Editing a minibinder against a DUF3102 protein

An arginine sits on the first helix of our target, a DUF3102 domain-containing protein from Bacillales. It offers a binder both a charged tip to pair with and a long stem to lie against.

The target sequence: MAGEAIFEIGRRLKHVKENDLAHGEFGKWLADVEIDKYEASRYIKVYDEASKGKLVTSANLGLTALHLIATLPPEQREQTHTTAKGEEKKPEDMTVKELRQLKKALKAEKEARERAESQRDME

The starting minibinder, 67 residues long: QSPSKASRKAFVKFLTELIKLMEESFKLDMKDVESEEEEKAVQEREQRIVTKLKELLQEYEEEIAKE

This is the structural model for those sequences.
């Protein structure tokens, strides 16, 4: 049930935002209850991706881990990747540190590929 | 002016559930901390958020009781 809490918080925050329970002042409502607006957006993003079936929540993953996974392209969220220590893990089995390292590595690989493709197109 | 009594009762339930869910979310955040400094920061943030949500809940409960 712990993994459902992140999803359910996102659902409730989105409900406040979309049903105008804060009377068009969602940002002010968040501030009044000390919820950081960027943290709220992370909860909502996790909810949106999970409700679309694009993100699997689990009892062991907190907001930061789930949000990091949700920022990956959907096809990479369920794939096994090699960690910096050489372990083969799916994102759902990684620590926050491992997820941050994975995201940096995948971004660097994507940028390198795009640079090579752009250079080819100019030739 | 003020929301109806029925609307306030619905929001009281919403806040009660949200507080409980936030406490569970903070327990998950605690699993990801790597230092005592991070642990304390999570605990302090939890206390601030939960306290503010409970204050808002109490305000709604008091308004219901007056009606």
């Amino acid at each position: 049930m712990a993994g459902e809490a992140i999803f359910e918080i996102g659902r409730r925050l989105k409900h406040v935002k979309e049903n105008d329970l804060a009377h068009g002042e969602f940002g002010k409502w968040l501030a009044d209850v000390e919820i950081d607006k960027y943290e709220a957006s992370r909860y909502i993003k996790v909810y949106d991706e999970a409700s679309k079936g694009k993100l699997v929540t689990s009892a062991n993953l907190g907001l930061t881990a789930l949000h990091l996974i949700a920022t990956l392209p959907p096809e990479q969220r369920e794939q096994t990747h090699t960690t910096a220590k050489g372990e083969e893990k799916k994102p759902e089995d990684m620590t926050v540190k491992e997820l941050r390292q994975l995201k940096k590595a995948l971004k660097a690989e994507k940028e390198a590929r795009e640079r090579a493709e752009s250079q080819r197109d100019m030739e | 002016q003020s929301p109806s009594k029925a609307s306030r009762k619905a929001f009281v339930k919403f806040l009660t559930e949200l507080i409980k869910l936030m406490e569970e979310s903070f327990k998950l955040d605690m699993k990801d901390v790597e230092s005592e400094e991070e642990e304390k920061a999570v605990q302090e943030r939890e206390q601030r958020i939960v306290t503010k949500l409970k204050e808002l809940l109490q305000e709604y409960e008091e308004e219901i009781a007056k009606e």

Every structure and binding outcome here is computed rather than measured. At the start, binder helix 1 crosses the target's Arg12 and Ile9 and reaches its Gly62 loop, while helix 2 lies beside its Val33 and Glu39. Each trial edits the best design so far, called the working design, and only improvements are kept.

Would swapping the starting design for a variant with Asp32→Glu and Lys52→Arg improve binding? Prediction: yes, an improvement. On helix 1, the longer glutamate keeps aspartate's contact with target Val96 and hydrogen-bonds to the Gly62 backbone. On helix 2, arginine retains target Val33 and adds a salt bridge and backbone hydrogen bond to target Asp32. Either edit could be responsible, and both carry forward.

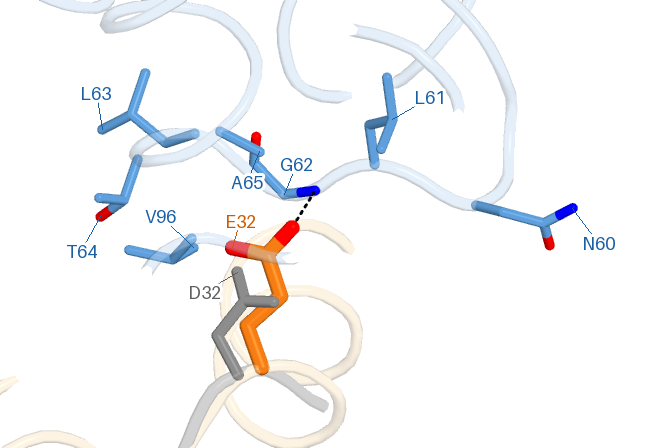
Asp32→Glu near target Gly62 and Val96, with the old side chain gray, the new one orange and target residues blue. These views use one predicted model apiece and draw its polar contacts as dashes; the text follows the consensus of the predictions, so the two can differ.

Is my colleague right to expect poorer binding from Phe11→Trp with Asp29→Glu? Prediction: yes, far poorer. The original helix 1 residues only graze the target, Phe11 at Trp29 and Asp29 at Gly62 and Leu63. The variant cannot be placed reliably, so contacts offer no explanation.

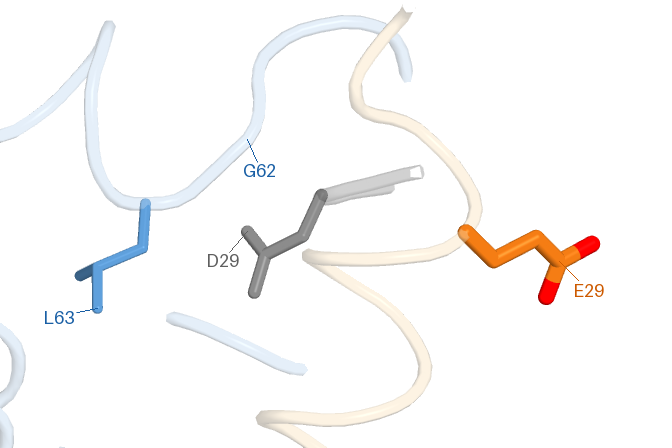
Asp29→Glu overlaid on the working design's pose, near target Gly62 and Leu63.

What would you anticipate from Arg52→Glu? Prediction: a large decline. The bonds to target Asp32 disappear, and a negative charge arrives beside target Glu34. This acidic patch probably repels it.

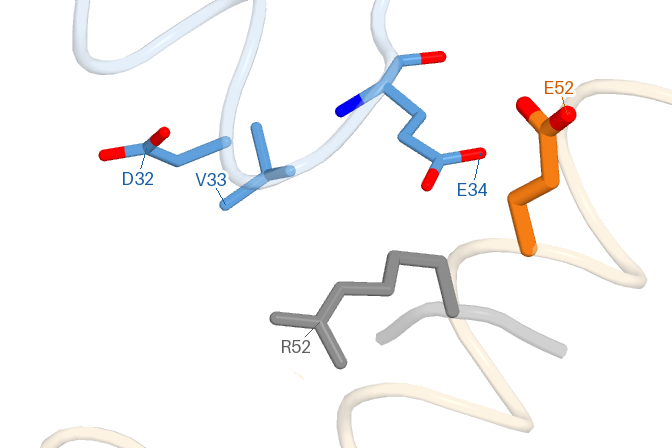
Arg52→Glu beside target Asp32, Val33 and Glu34.

Would Arg45→Lys improve the working design? Prediction: yes, it helps. Arginine at this helix 2 position only brushes target Glu39, whereas lysine settles against it in a salt bridge. The shorter side chain seems to place the same charge better, and the edit is kept.

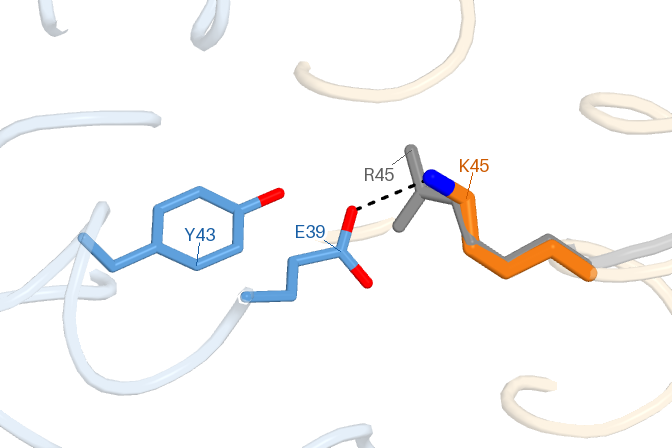
Arg45→Lys with target Glu39 and Tyr43.

Should we expect weaker binding from Ser25→Ala with Ile49→Val, as my colleague does? Prediction: yes, weaker. Valine preserves helix 2's contacts with target Glu34 and Ile35, but alanine on helix 1 lacks the hydroxyl that bonds to target Tyr43. That loss is a plausible cause, though not an isolated one.

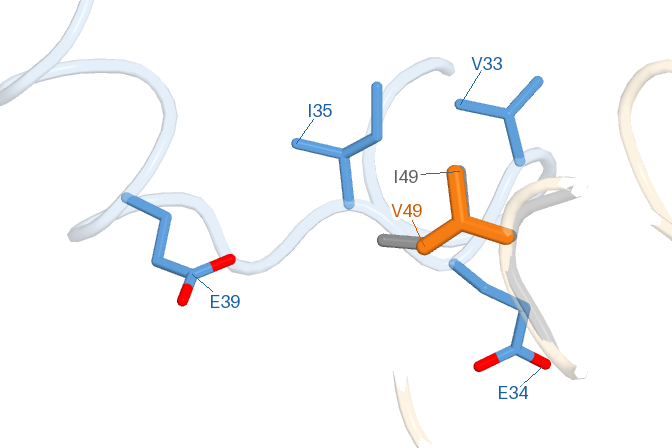
Ile49→Val near target Glu34 and Ile35.

What happens if we try Glu17→Ser and Met22→Ile on helix 1? Prediction: a steep decline. The salt bridge to target Arg12 becomes a hydrogen bond, while isoleucine still meets target Ile9. Lost charge pairing, the branched side chain or both may be responsible.

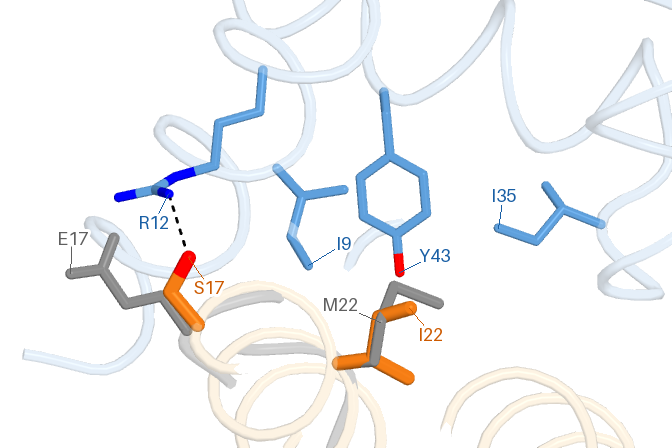
Met22→Ile and Glu17→Ser with target Ile9 and Arg12.

Would switching to Phe14→Asp give a better binder? Prediction: no, a major setback. The helix 1 ring rests against target Arg12, Val16 and Trp29. Aspartate leaves just a backbone hydrogen bond to Arg12, apparently a poor exchange for that nonpolar packing.

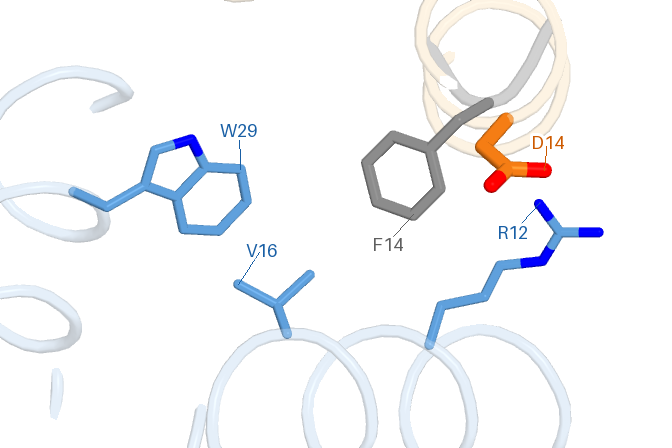
Phe14→Asp among target Arg12, Val16 and Trp29.

Is my colleague's hunch correct that Glu34→Lys with Leu53→Phe weakens modelled binding? Prediction: yes, it does. The binder's loop loses a faint touch on target Lys97. On helix 2, phenylalanine keeps target Val33 and reaches Ile35, but binder Ile49 loses Ile35, so the ring may merely displace a neighbour.

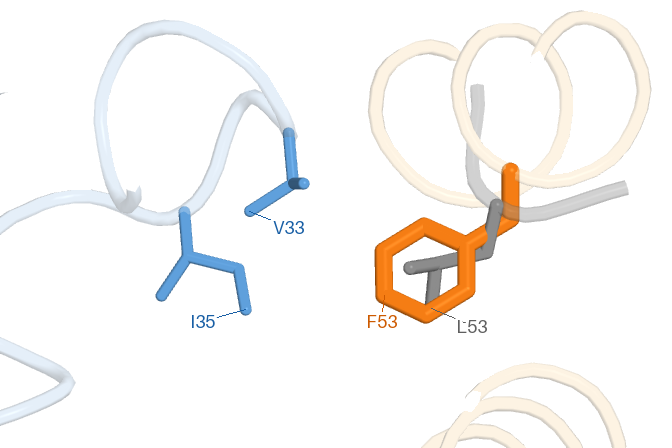
Leu53→Phe beside target Val33 and Ile35.

What outcome would you expect from Leu28→Lys with Glu34→Met? Prediction: a large decline. Leucine on helix 1 nestles among target Ala2, Ile6 and the Asn60 to Gly62 loop. Lysine only skims this area, and binder Glu32 loses its hydrogen bond there. The loop methionine finds no steady partner. A charge may suit leucine's niche poorly.

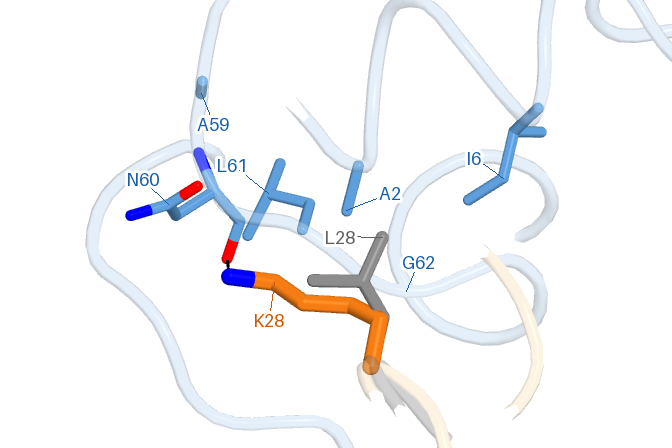
Leu28→Lys near target Ala2, Ile6 and Gly62.

Would adopting Leu21→Tyr and Arg52→His improve matters? Prediction: no, a severe setback. Tyrosine on helix 1 meets the same target residues as leucine: Ala5, Glu8, Ile9 and Arg12. Histidine, shorter than arginine and mostly uncharged, touches target Asp32 without the salt bridge or hydrogen bond. Tyrosine's bulk could also contribute.

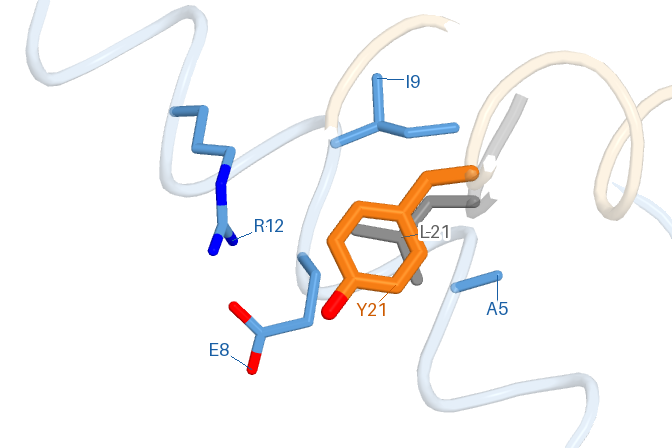
Leu21→Tyr against target Ala5, Glu8, Ile9 and Arg12.

My colleague expects Phe14→Glu with Arg52→Lys to bind more poorly; do you agree? Prediction: binding is much poorer. Glutamate pairs with target Arg12 but gives up the ring's packing, while lysine lets go of target Asp32 and hardly reaches Val33. Complementary charges alone seem insufficient.

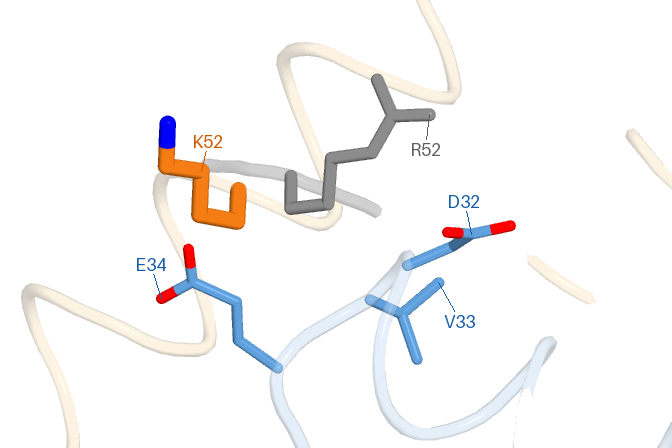
Arg52→Lys facing target Asp32, Val33 and Glu34.

If you tried Leu28→Ile, what would follow? Prediction: a sharp decline. Isoleucine keeps target Ile6 and Gly62 but loses Ala2, Asn60 and Leu61, and binder Ser25 no longer rests against target Tyr43. Both side chains are similarly greasy, which suggests trouble with branching close to the backbone.

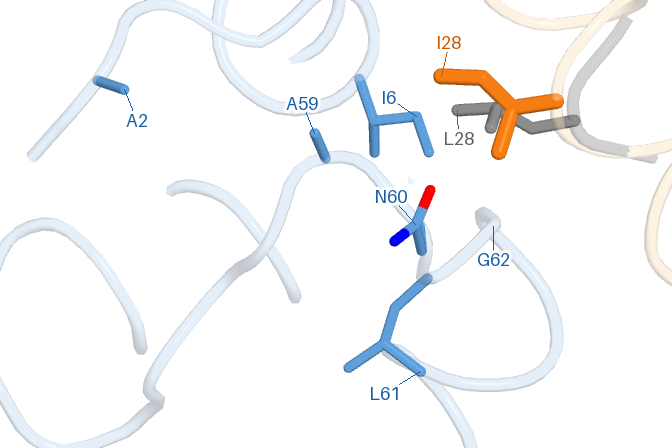
Leu28→Ile with target Ala2, Ile6 and the Gly62 loop.

Would Asp29→Glu with Ile49→Ala beat the working design? Prediction: no, a lateral change. Binder position 29 still holds a negative charge near target Glu39, and alanine loosens the contacts with target Glu34 and Ile35. Binder Met22 picks up Ile35, perhaps compensating. Neither edit is kept.

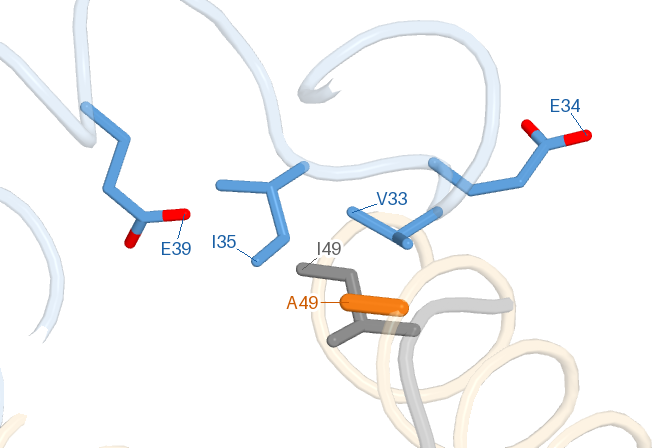
Ile49→Ala near target Val33, Glu34 and Ile35.

Is it true, as my colleague thinks, that Glu32→Tyr lowers predicted affinity? Prediction: yes, greatly. Tyrosine bonds to the backbone of target Asn60, abandoning Gly62 and Val96, and binder Leu28 loses target Ile6. The ring probably cannot reproduce glutamate's fit against the loop.

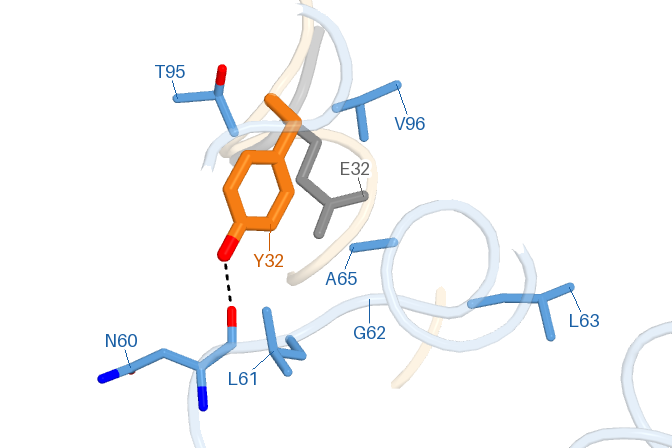
Glu32→Tyr beside target Asn60, Gly62 and Val96.

How would binding respond to Leu18→Thr? Prediction: it declines. This helix 1 position trades packing against target Ile9 for a hydrogen bond to Arg12. The nonpolar contact appears to be worth more.

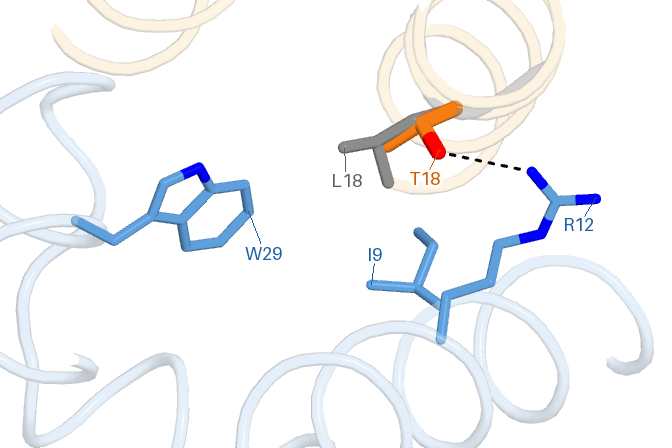
Leu18→Thr among target Ile9, Arg12 and Trp29.

Would we gain by swapping in Ser25→Ile and Lys45→Ala? Prediction: no, a large setback. The edits remove the hydroxyl that bonds to target Tyr43 and the charge that pairs with target Glu39. No dependable model of the complex emerges, so the new contacts are unknown.

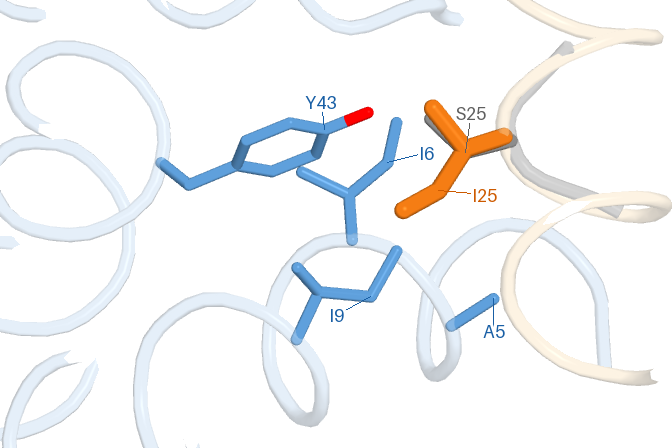
Ser25→Ile overlaid on the working design's pose, near target Ile9 and Tyr43.

Is my colleague justified in expecting Glu17→Ala with Met22→Gln to hurt? Prediction: yes, badly. Alanine cannot form the salt bridge to target Arg12, and glutamine makes a partner of target Ile9 polar. Either might matter, but the variant's placement is too uncertain to tell.

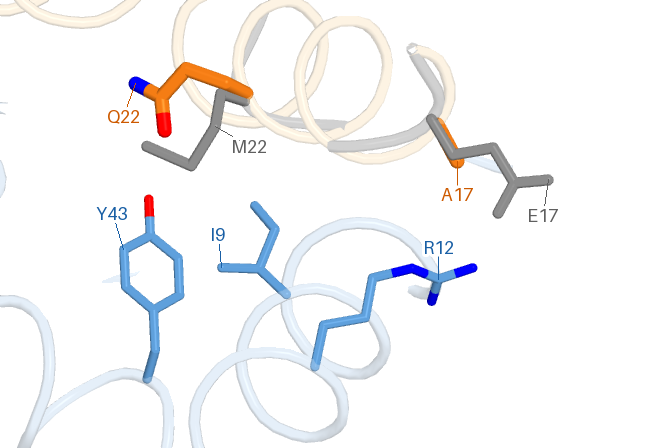
Met22→Gln and Glu17→Ala overlaid on the working design's pose, near target Ile9 and Arg12.

What would you anticipate from Leu28→Thr with Glu32→His? Prediction: a large decline. Threonine makes only glancing contact with the target loop, and histidine bonds to the backbone of target Asn60 instead of Gly62. This echoes the earlier isoleucine and tyrosine, so both edits may contribute.

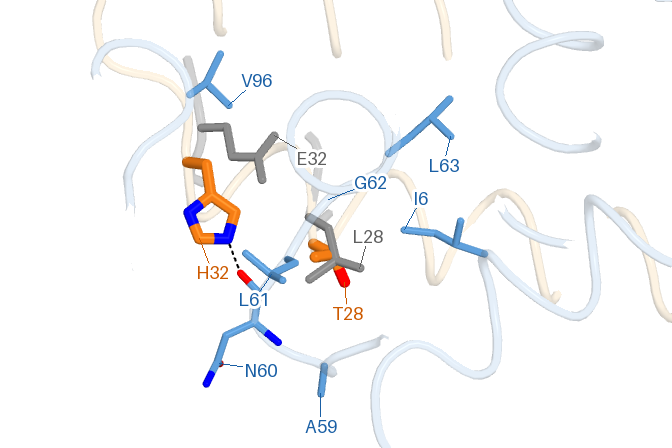
Leu28→Thr and Glu32→His near target Asn60, Gly62 and Val96.

Would Leu28→Gly with Leu56→Met improve on the working design? Prediction: yes, an improvement, and both are kept. On helix 2, methionine lies against target Trp29 and Val33, where leucine only grazed Val33. Glycine surrenders the packing at position 28, but binder Glu24 now meets target Met1 and Ala5, and binder Leu18 reaches target Trp29. Removing a side chain may let helix 1 settle differently, though neither edit can be credited alone.

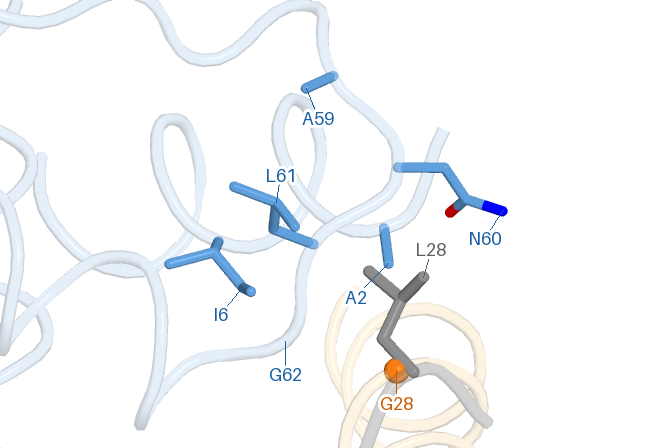
Leu28→Gly beside target Ala2, Ile6 and Gly62.

The overall best design carries Leu28→Gly, Asp32→Glu, Arg45→Lys, Lys52→Arg and Leu56→Met, and is predicted to bind far better than the start.

Its sequence: QSPSKASRKAFVKFLTELIKLMEESFKGDMKEVESEEEEKAVQEKEQRIVTRLKEMLQEYEEEIAKE

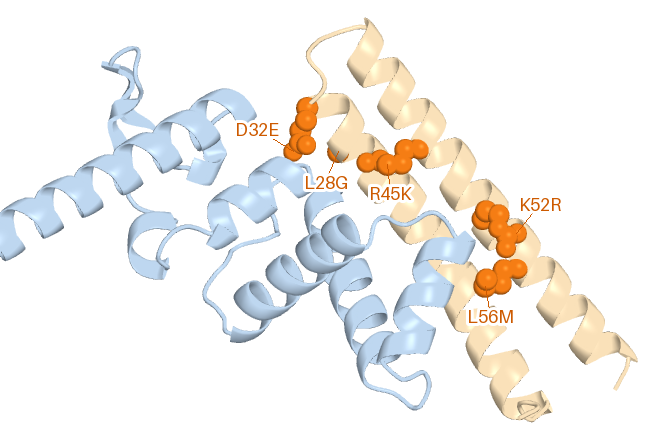
The final complex, with the target pale blue, the binder pale orange and side chains that differ from the start as orange spheres.

The predictions favor a nonpolar core, with binder Phe14, Leu18, Leu21 and Met22 covering the target surface around Ile9, Arg12 and Trp29, and binder Leu53 and Met56 against target Val33. Single edits most directly support the ring at 14 and the leucine at 18.

Around that core, they favor polar side chains with suitable reach: binder Glu17 for target Arg12, Ser25 for Tyr43, Glu32 for the backbone around Gly62, Lys45 for Glu39 and Arg52 for Asp32. The case for binder Glu17 and Ser25 rests on paired edits.

They argue against polar replacements in the core, an acid at binder position 52 and rings at 32. At 28, leucine works, as does glycine alongside Met56, while lysine and side chains branching near the backbone look best avoided.